A nanobody series against a Burkholderiales ATPase with chaperone activity

The surface that this nanobody covers is mostly helical, with several leucines set among small, polar and charged side chains. It belongs to an ATPase with chaperone activity from Burkholderiales, and the sequence used may represent a single domain of that protein.

Target sequence: MSDDQLTPLPESFLALLGGRPVRGQAAQAELRGRYELCEDLASTLVPSAQALLHDDGLTEEDVLWRCHLGLAQPASGLQPGEAGWVVRRLAELLNWPCPPLDEAA

Starting nanobody sequence: QVQLVESGGALVQPGGSLRLSCAASGFSIFFPGIRWYRQAPGKEREWVAGINAIIFLTKYEDSVKGRFTISRDDARNTVYLQMNSLKPEDTAVYYCAKAKYMSFTSEVTYWGQGTQVTVSS

The predicted pose of the binder on its target:
């Protein structure tokens, strides 16, 4: 099967599929759209996370845990696993250590 | 288009309670910080309370702590301000506001039109 139409996505984002293959141009475009939405959201949260740390007295871990809990709510519009991915990406962008994140308690 | 519409303002006696509503449209109240401000006649607009849904954080100005409670209803895209033990000094026009970022120090980007709260005997 030919994959030369695929644009590489981060391995970490592909892992959210749990090994499920993505076939067809429409499904690949949707996957890319989800990745771009999550990447944009993480980037948009950077200045908010920095302000929460510096101005509101939260620790790096507290900011990341709170973002994870909040983004995991249905109101976020994120699909399963995406909240954790966004928070891990946010931590990477900030160069913060990321605590172990779970979507279930 | 972003819109914030406050309601629930009324005349109440000291010690009474009110619940203000801020109905939002054109954006989800989940992502931006939502804040309540108030402006008494002849005074500058002052911050009262804020909620950031993403970070599960609420904050209150000292004079309203323990009396006011901010909350949200995601299904109605609405933020509430429950005001208990009202005092005459709480008399003001109350405004709902949308912040640019989640921090409580972030600039306000949109204001509601306001709702009048009057506390007098």
């Amino acid at each position: 099967m030919s994959d030369d139409q695929l644009t590489p996505l981060p391995e970490s984002f592909l892992a959210l599929l749990g090994g499920r293959p993505v076939r067809g141009q429409a499904a690949q475009a949707e996957l890319r759209g989800r990745y771009e939405l999550c990447e944009d959201l993480a980037s948009t949260l950077v200045p908010s996370a920095q302000a929460l740390l510096h101005d509101d007295g939260l620790t790096e871990e507290d900011v990341l845990w709170r973002c994870h809990l909040g983004l995991a709510q249905p109101a976020s519009g994120l699909q399963p696993g995406e909240a954790g991915w966004v928070v891990r990406r946010l931590a990477e962008l900030l160069n913060w250590p990321c605590p172990p994140l779970d979507e279930a308690a | 288009q972003v819109q914030l519409v406050e309601s629930g303002g009324a005349l109440v006696q000291p010690g009474g309670s009110l619940r203000l509503s801020c109905a939002a449209s054109g954006f989800s109240i989940f992502f931006p910080g939502i804040r309540w401000y108030r402006q008494a006649p002849g005074k500058e607009r002052e911050w009262v309370a804020g909620i950031n849904a993403i970070i599960f954080l609420t904050k209150y100005e000292d004079s309203v702590k323990g009396r006011f409670t901010i909350s949200r209803d995601d299904a109605r895209n609405t933020v509430y301000l429950q005001m208990n033990s009202l005092k005459p000094e709480d008399t003001a026009v109350y405004y709902c506001a949308k912040a640019k970022y989640m921090s409580f120090t972030s600039e306000v980007t949109y204001w509601g039109q306001g709702t009048q709260v009057t506390v007098s005997s």

Nothing here is measured by experiment; all structures and binding effects are computational predictions. Each design is made from the best one so far, called the incumbent, and is compared with it.

The first design substitutes F to Y at position 104, in the binder's CDR3, and prediction places it below the starting sequence. The substitution adds only a hydroxyl to the ring. Neither version can be positioned reliably on the target, so no contact accounts for the difference.

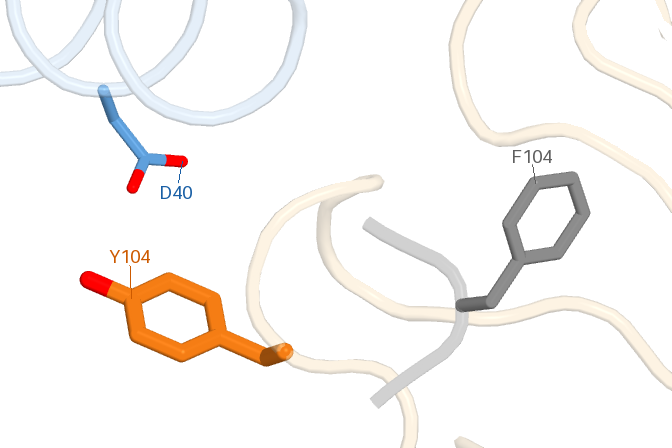
F to Y at position 104, with the old binder laid onto the new pose, showing the old side chain in gray, the new one in orange and target D40 in blue. Here and below, any dashes link polar atoms that lie close in one sampled model; some don't hold up in repeat predictions, and the text doesn't count them.

Against the same incumbent, S to V at position 103, also in CDR3, is predicted to be worse. A small polar side chain becomes branched and nonpolar, but the binding geometry is uncertain both before and after, and the cause stays open.

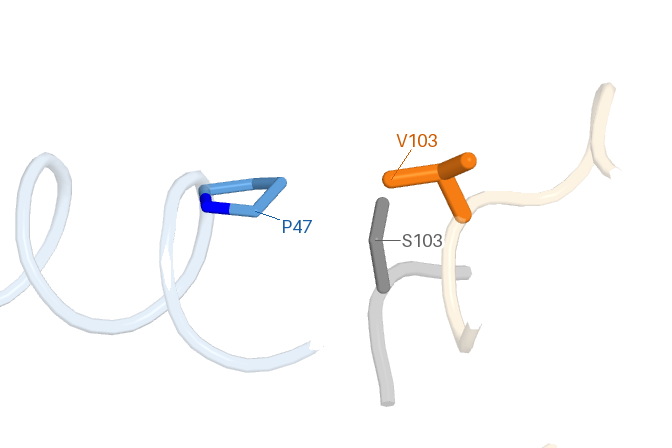
S to V at position 103 beside target P47, with the old binder laid onto the new pose.

When F to G at position 30 is introduced into CDR1, the modelled complex is weaker. Glycine removes an aromatic ring and loosens the backbone. Either could be costly, and without a dependable model of the complex the two effects cannot be separated.

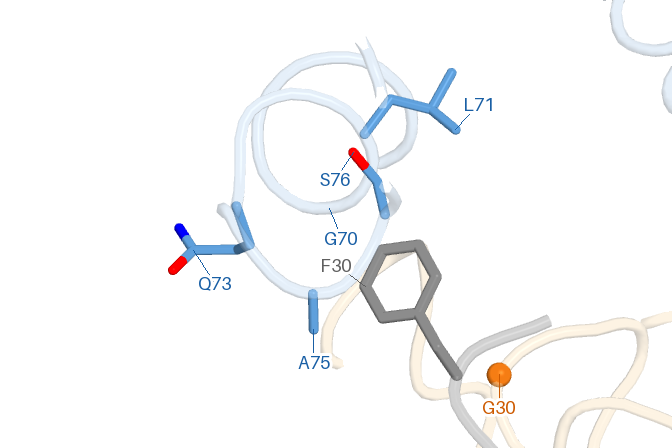
F to G at position 30, with target G70, L71, Q73, A75 and S76.

The design with F to G at position 56, in CDR2, is expected to associate about as readily as the incumbent, which stays in place. Since neither binder settles into a clear orientation, the tie says little about what this ring would contribute to a well-formed interface.

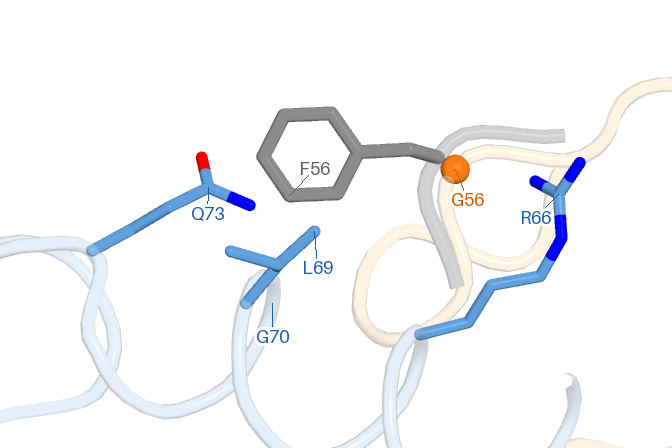
F to G at position 56, with target R66, L69, G70 and Q73.

Calculation puts A to N at position 53, in CDR2, below the incumbent. Asparagine is larger and more polar than alanine, but again there are no trustworthy contacts to explain the result.

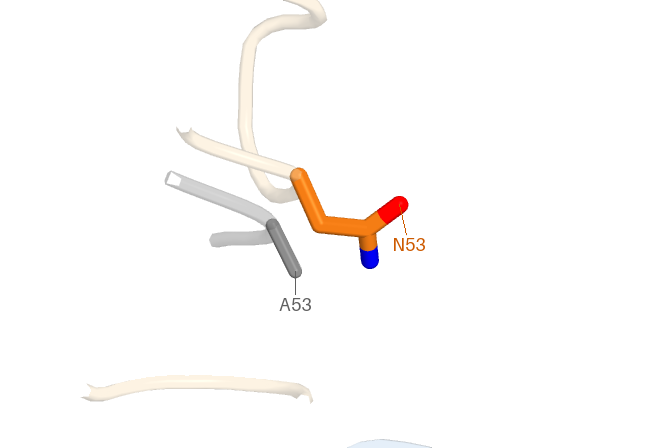
A to N at position 53, with the old binder laid onto the new pose and no target residue near enough to draw.

Compared with the incumbent, I to L at position 54, in CDR2, is predicted to be better, and it is carried forward. The binder now takes up a defined position, with its L54 resting against target G70 and L71. Leucine and isoleucine are equal in size and differ in where they branch, so the gain probably comes from shape. A glycine leaves a shallow spot on a helix, which leucine, branching farther from its backbone, may fill more comfortably.

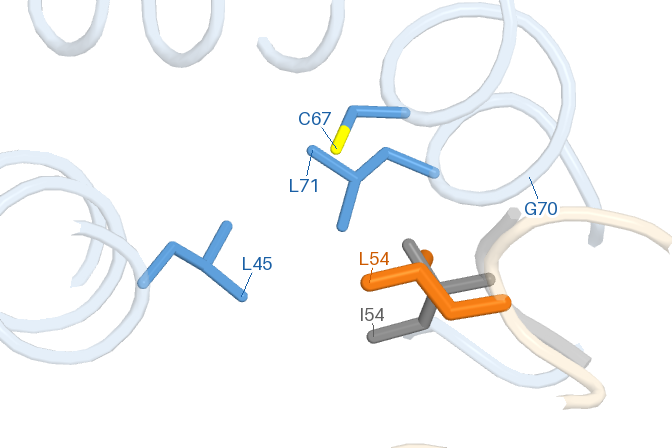
I to L at position 54, with target L45, C67, G70 and L71.

With I to Y at position 55, the next residue in CDR2, the computed complex is weaker. In the incumbent, I55 lies against target L52 and R66 and makes a backbone hydrogen bond to R66. With tyrosine, the binder can no longer be placed with confidence. Either the larger ring or its polar hydroxyl could be a poor match for this site.

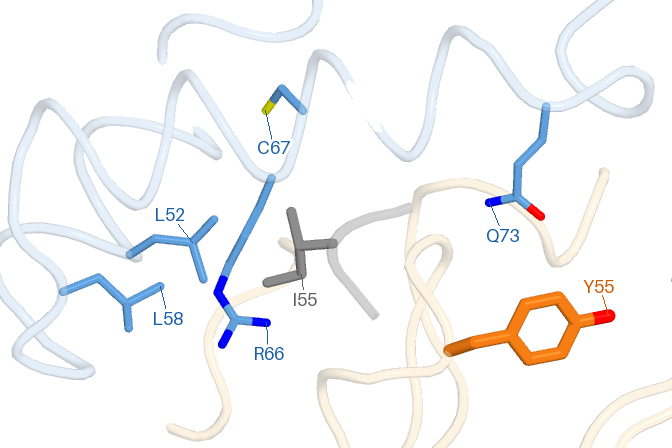
I to Y at position 55, laid onto the earlier design's pose, with target L52, L58, R66, C67 and Q73.

The design carrying I to F at position 55 is expected to associate more readily, and it becomes the incumbent. Binder F55 keeps the contact with target L52 and the backbone hydrogen bond to R66, and its packing shifts from R66 to target L45, V63 and C67. This nonpolar patch appears to have room for a ring, which suggests that tyrosine's difficulty lies in burying its hydroxyl. Elsewhere, binder L57 gains target L52 and L58, and binder M102 moves from target L52 to L45. Binder Y101 leaves target S48, and binder S103 loses a hydrogen bond to target D56.

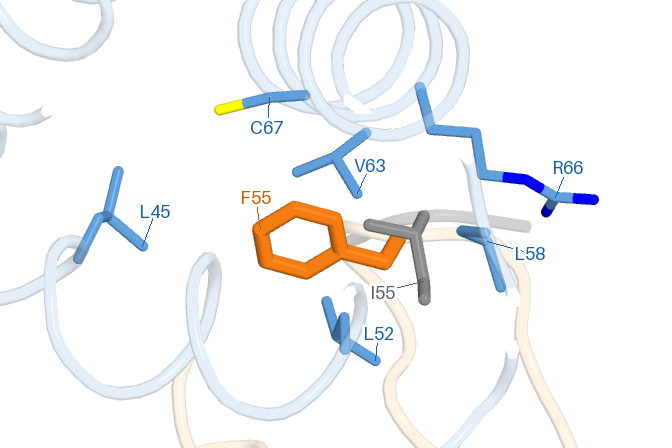
I to F at position 55, with target L45, L52, L58, V63, R66 and C67.

Prediction places F to S at position 55 far below the incumbent. Serine is too short and polar to replace the ring's contacts with target L45, L52, V63 and C67, and the binder's placement becomes uncertain again. Taken together, the variants at this position suggest an anchor that needs both bulk and a wholly nonpolar side chain.

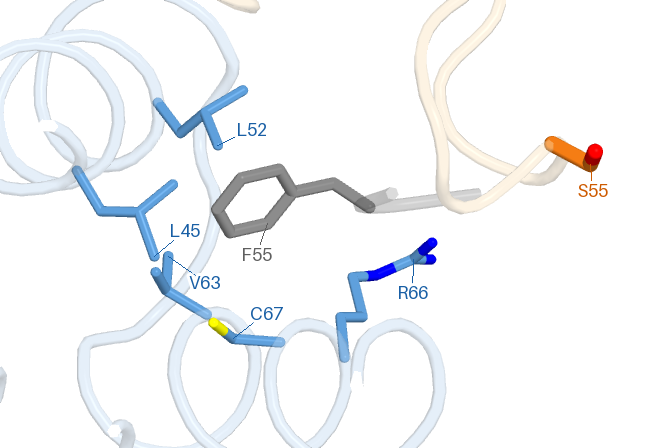
F to S at position 55, laid onto the earlier design's pose, with target L45, L52, V63, R66 and C67.

Set against the incumbent, S to F at position 103 is computed to be worse. The serine only grazes target S48 and A51, whereas the ring presses on both and reaches P47. Binder F30, F31 and F55 also gain target Q73, L71 and S48, respectively, but binder L57 loses target L58 and R66. Bulk in CDR3 may shift the binder at the expense of that CDR2 packing, so added contact need not mean a better fit.

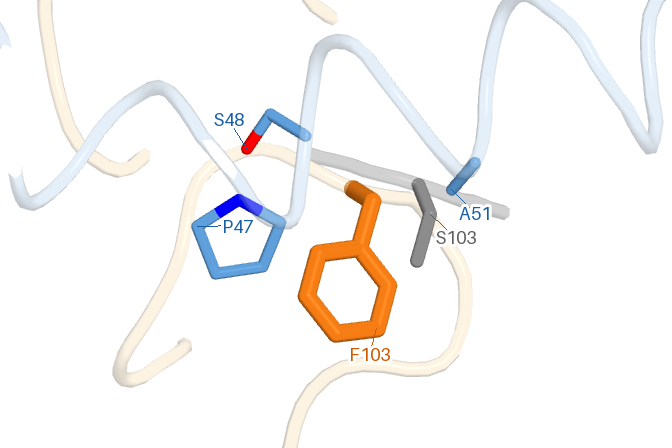
S to F at position 103, with target P47, S48 and A51.

When F to L at position 31 is introduced into CDR1, the predicted complex is weaker. The phenylalanine spans target L41 and S76, while leucine retains only L41. A new hydrogen bond from binder R72 to target Q73 does not make up the difference. Hydrophobic character alone seems insufficient here, and the reach or flat face of the ring probably matters.

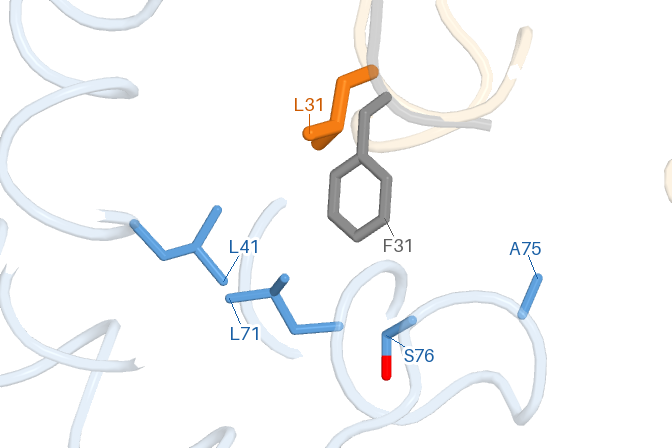
F to L at position 31, with target L41, L71, A75 and S76.

The design with P to N at position 32, in CDR1, is expected to associate far more readily, and it takes over as incumbent. Neither residue makes a lasting contact with the target, so the effect appears to be indirect. The neighbouring binder residues F30 and F31 gain target Q73 and L71, respectively, and binder Y101 returns to target S48. Meanwhile binder F55 and M102 leave target L45, and binder K59 loses its salt bridge to target D56. Proline restricts the backbone, and replacing it plausibly lets the loop seat its aromatic side chains better.

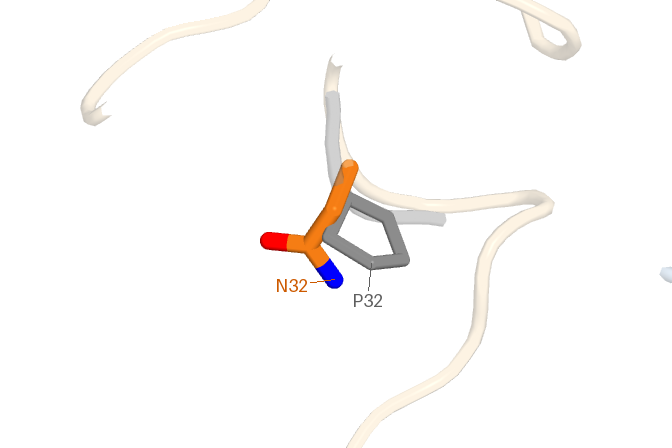
P to N at position 32, with no target residue near enough to draw.

Calculation ranks F to R at position 31 below the new incumbent. The ring now lies against target L41, L71 and S76, and arginine trades this packing for a hydrogen bond to the backbone of S76. As with leucine, the likely cost is poorer coverage of the target's nonpolar surface, for which a flexible, charged side chain is ill suited.

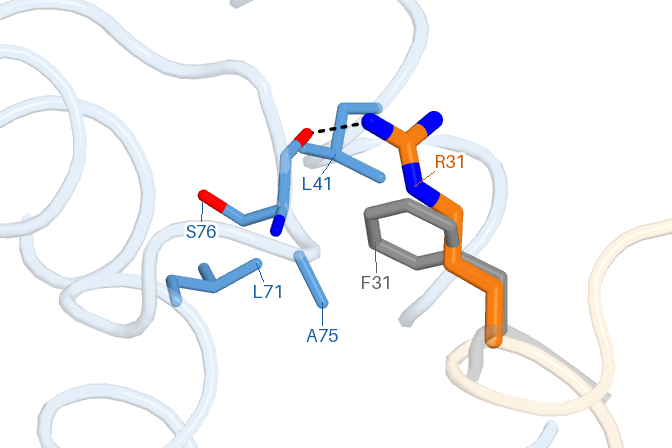
F to R at position 31, with target L41, L71, A75 and S76.

Relative to the incumbent, K to V at position 59, in CDR2, is predicted to be worse. The lysine only brushes target D56, and valine has no stable contact. Binder F31, L54 and F55 lose their packing with target L71, G70 and R66, respectively, although F55 gains target L45 and S48 and binder R72 forms a hydrogen bond to target Q73. A positive charge near the target's aspartates may help even without a salt bridge, but the local contacts do not settle the matter.

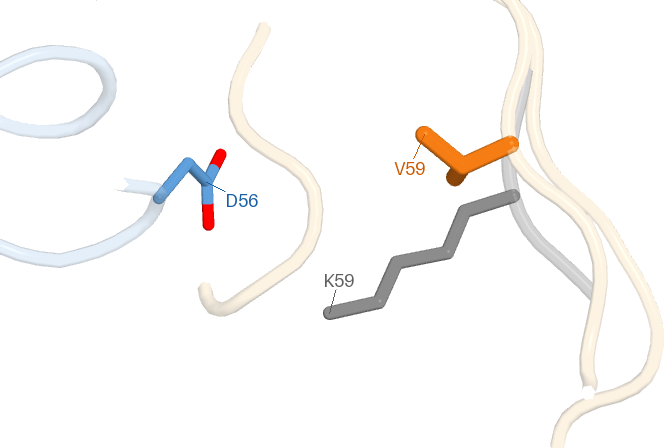
K to V at position 59, with target D56.

When Y to T at position 101 is introduced into CDR3, the modelled complex is about as tight as before, and the incumbent keeps its tyrosine. Threonine meets the same target residues, P47 and S48, so the large ring seems dispensable. Binder S103 gains a hydrogen bond to target D56, while binder T105 loses one to target D55, and binder L57 and F104 lose packing with target L52 and D56, respectively. These shifts appear roughly to cancel.

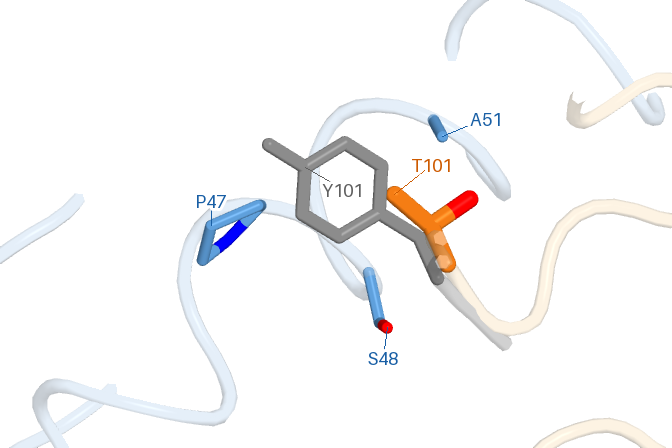
Y to T at position 101, with target P47, S48 and A51.

The design bearing F to E at position 104 is expected to associate far less readily than the incumbent. Binder F104 lies against target D56 and makes a backbone hydrogen bond to it. Glutamate gives up both interactions and brings a negative charge close to that aspartate, making repulsion a likely cause. Binder F31, L57 and Y101 also lose packing, and gains elsewhere, including a salt bridge from binder K59 to target D56, do not compensate.

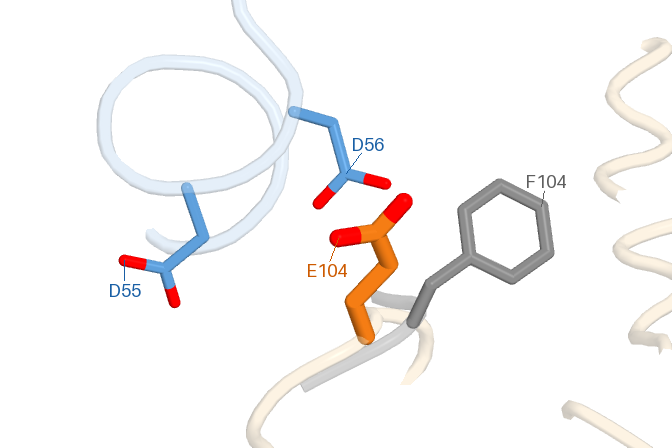
F to E at position 104, with target D55 and D56.

Prediction puts S to D at position 103 far below the incumbent. Aspartate keeps the serine's contact with target A51 and adds L52, but its charge sits near target D55. Binder F30 and L54 lose target G70 and binder F31 loses target L71, while binder F55 gains packing and K59 regains its salt bridge. Valine, phenylalanine and aspartate are all larger than serine and all fare worse, which suggests a preference for a small residue, with like-charge repulsion adding to the penalty here.

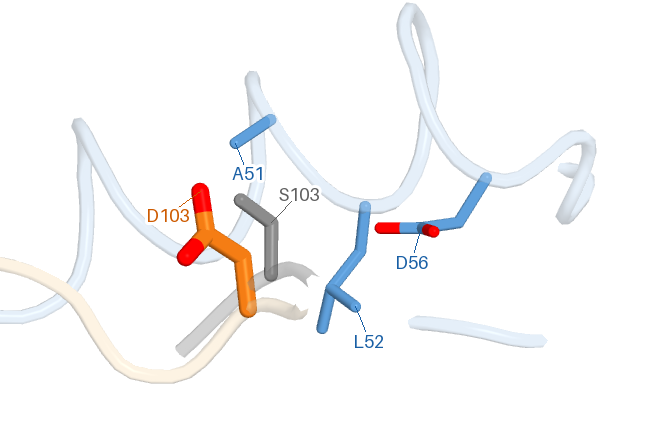
S to D at position 103, with target A51, L52 and D56.

The best design of the series combines I to L at position 54, I to F at position 55 and P to N at position 32. It is predicted to bind far better than the starting nanobody, and its interface is modelled with confidence.

Final nanobody sequence: QVQLVESGGALVQPGGSLRLSCAASGFSIFFNGIRWYRQAPGKEREWVAGINALFFLTKYEDSVKGRFTISRDDARNTVYLQMNSLKPEDTAVYYCAKAKYMSFTSEVTYWGQGTQVTVSS

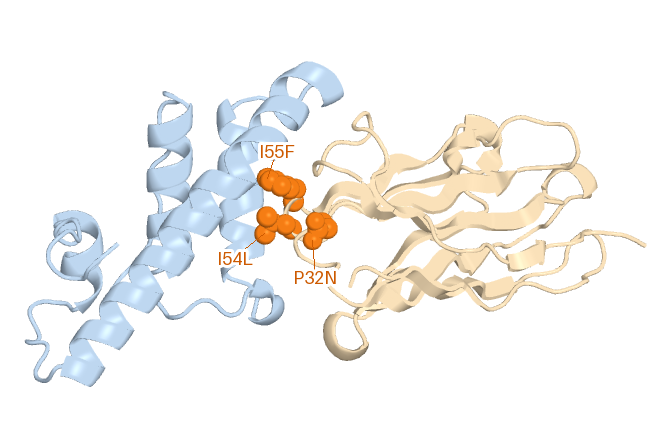
The whole final complex, with the target in pale blue, the binder in pale orange and the side chains that differ from the start as orange spheres.

For this target, the predictions favor a hydrophobic CDR2 laid against the helices. Leucine at binder position 54 covers target L45, G70 and L71, and phenylalanine at 55 covers target L52, R66 and C67. Binder L57 extends this patch to target L58, while binder F56 lies along target L69, G70 and Q73, although the need for its ring is unproven. Both F55 and F56 make backbone hydrogen bonds to target R66. In CDR1, the predictions favor phenylalanine at 30, against target G70, Q73, A75 and S76, and at 31, against target L41, L71 and S76, followed by asparagine in place of proline at 32.

CDR3 meets the more polar part of the site. Binder position 101 accepts tyrosine or threonine against target P47 and S48, and binder M102 makes a backbone hydrogen bond to S48. The favored arrangement has a small serine at 103 against target A51, phenylalanine at 104 against target D56, binder T105 hydrogen-bonded to target D55, and lysine retained at binder position 59. The predictions disfavor polar side chains at binder position 55, loss of the CDR1 rings and added bulk at 103, and they weigh heavily against negative charge at 103 or 104, beside target D55 and D56.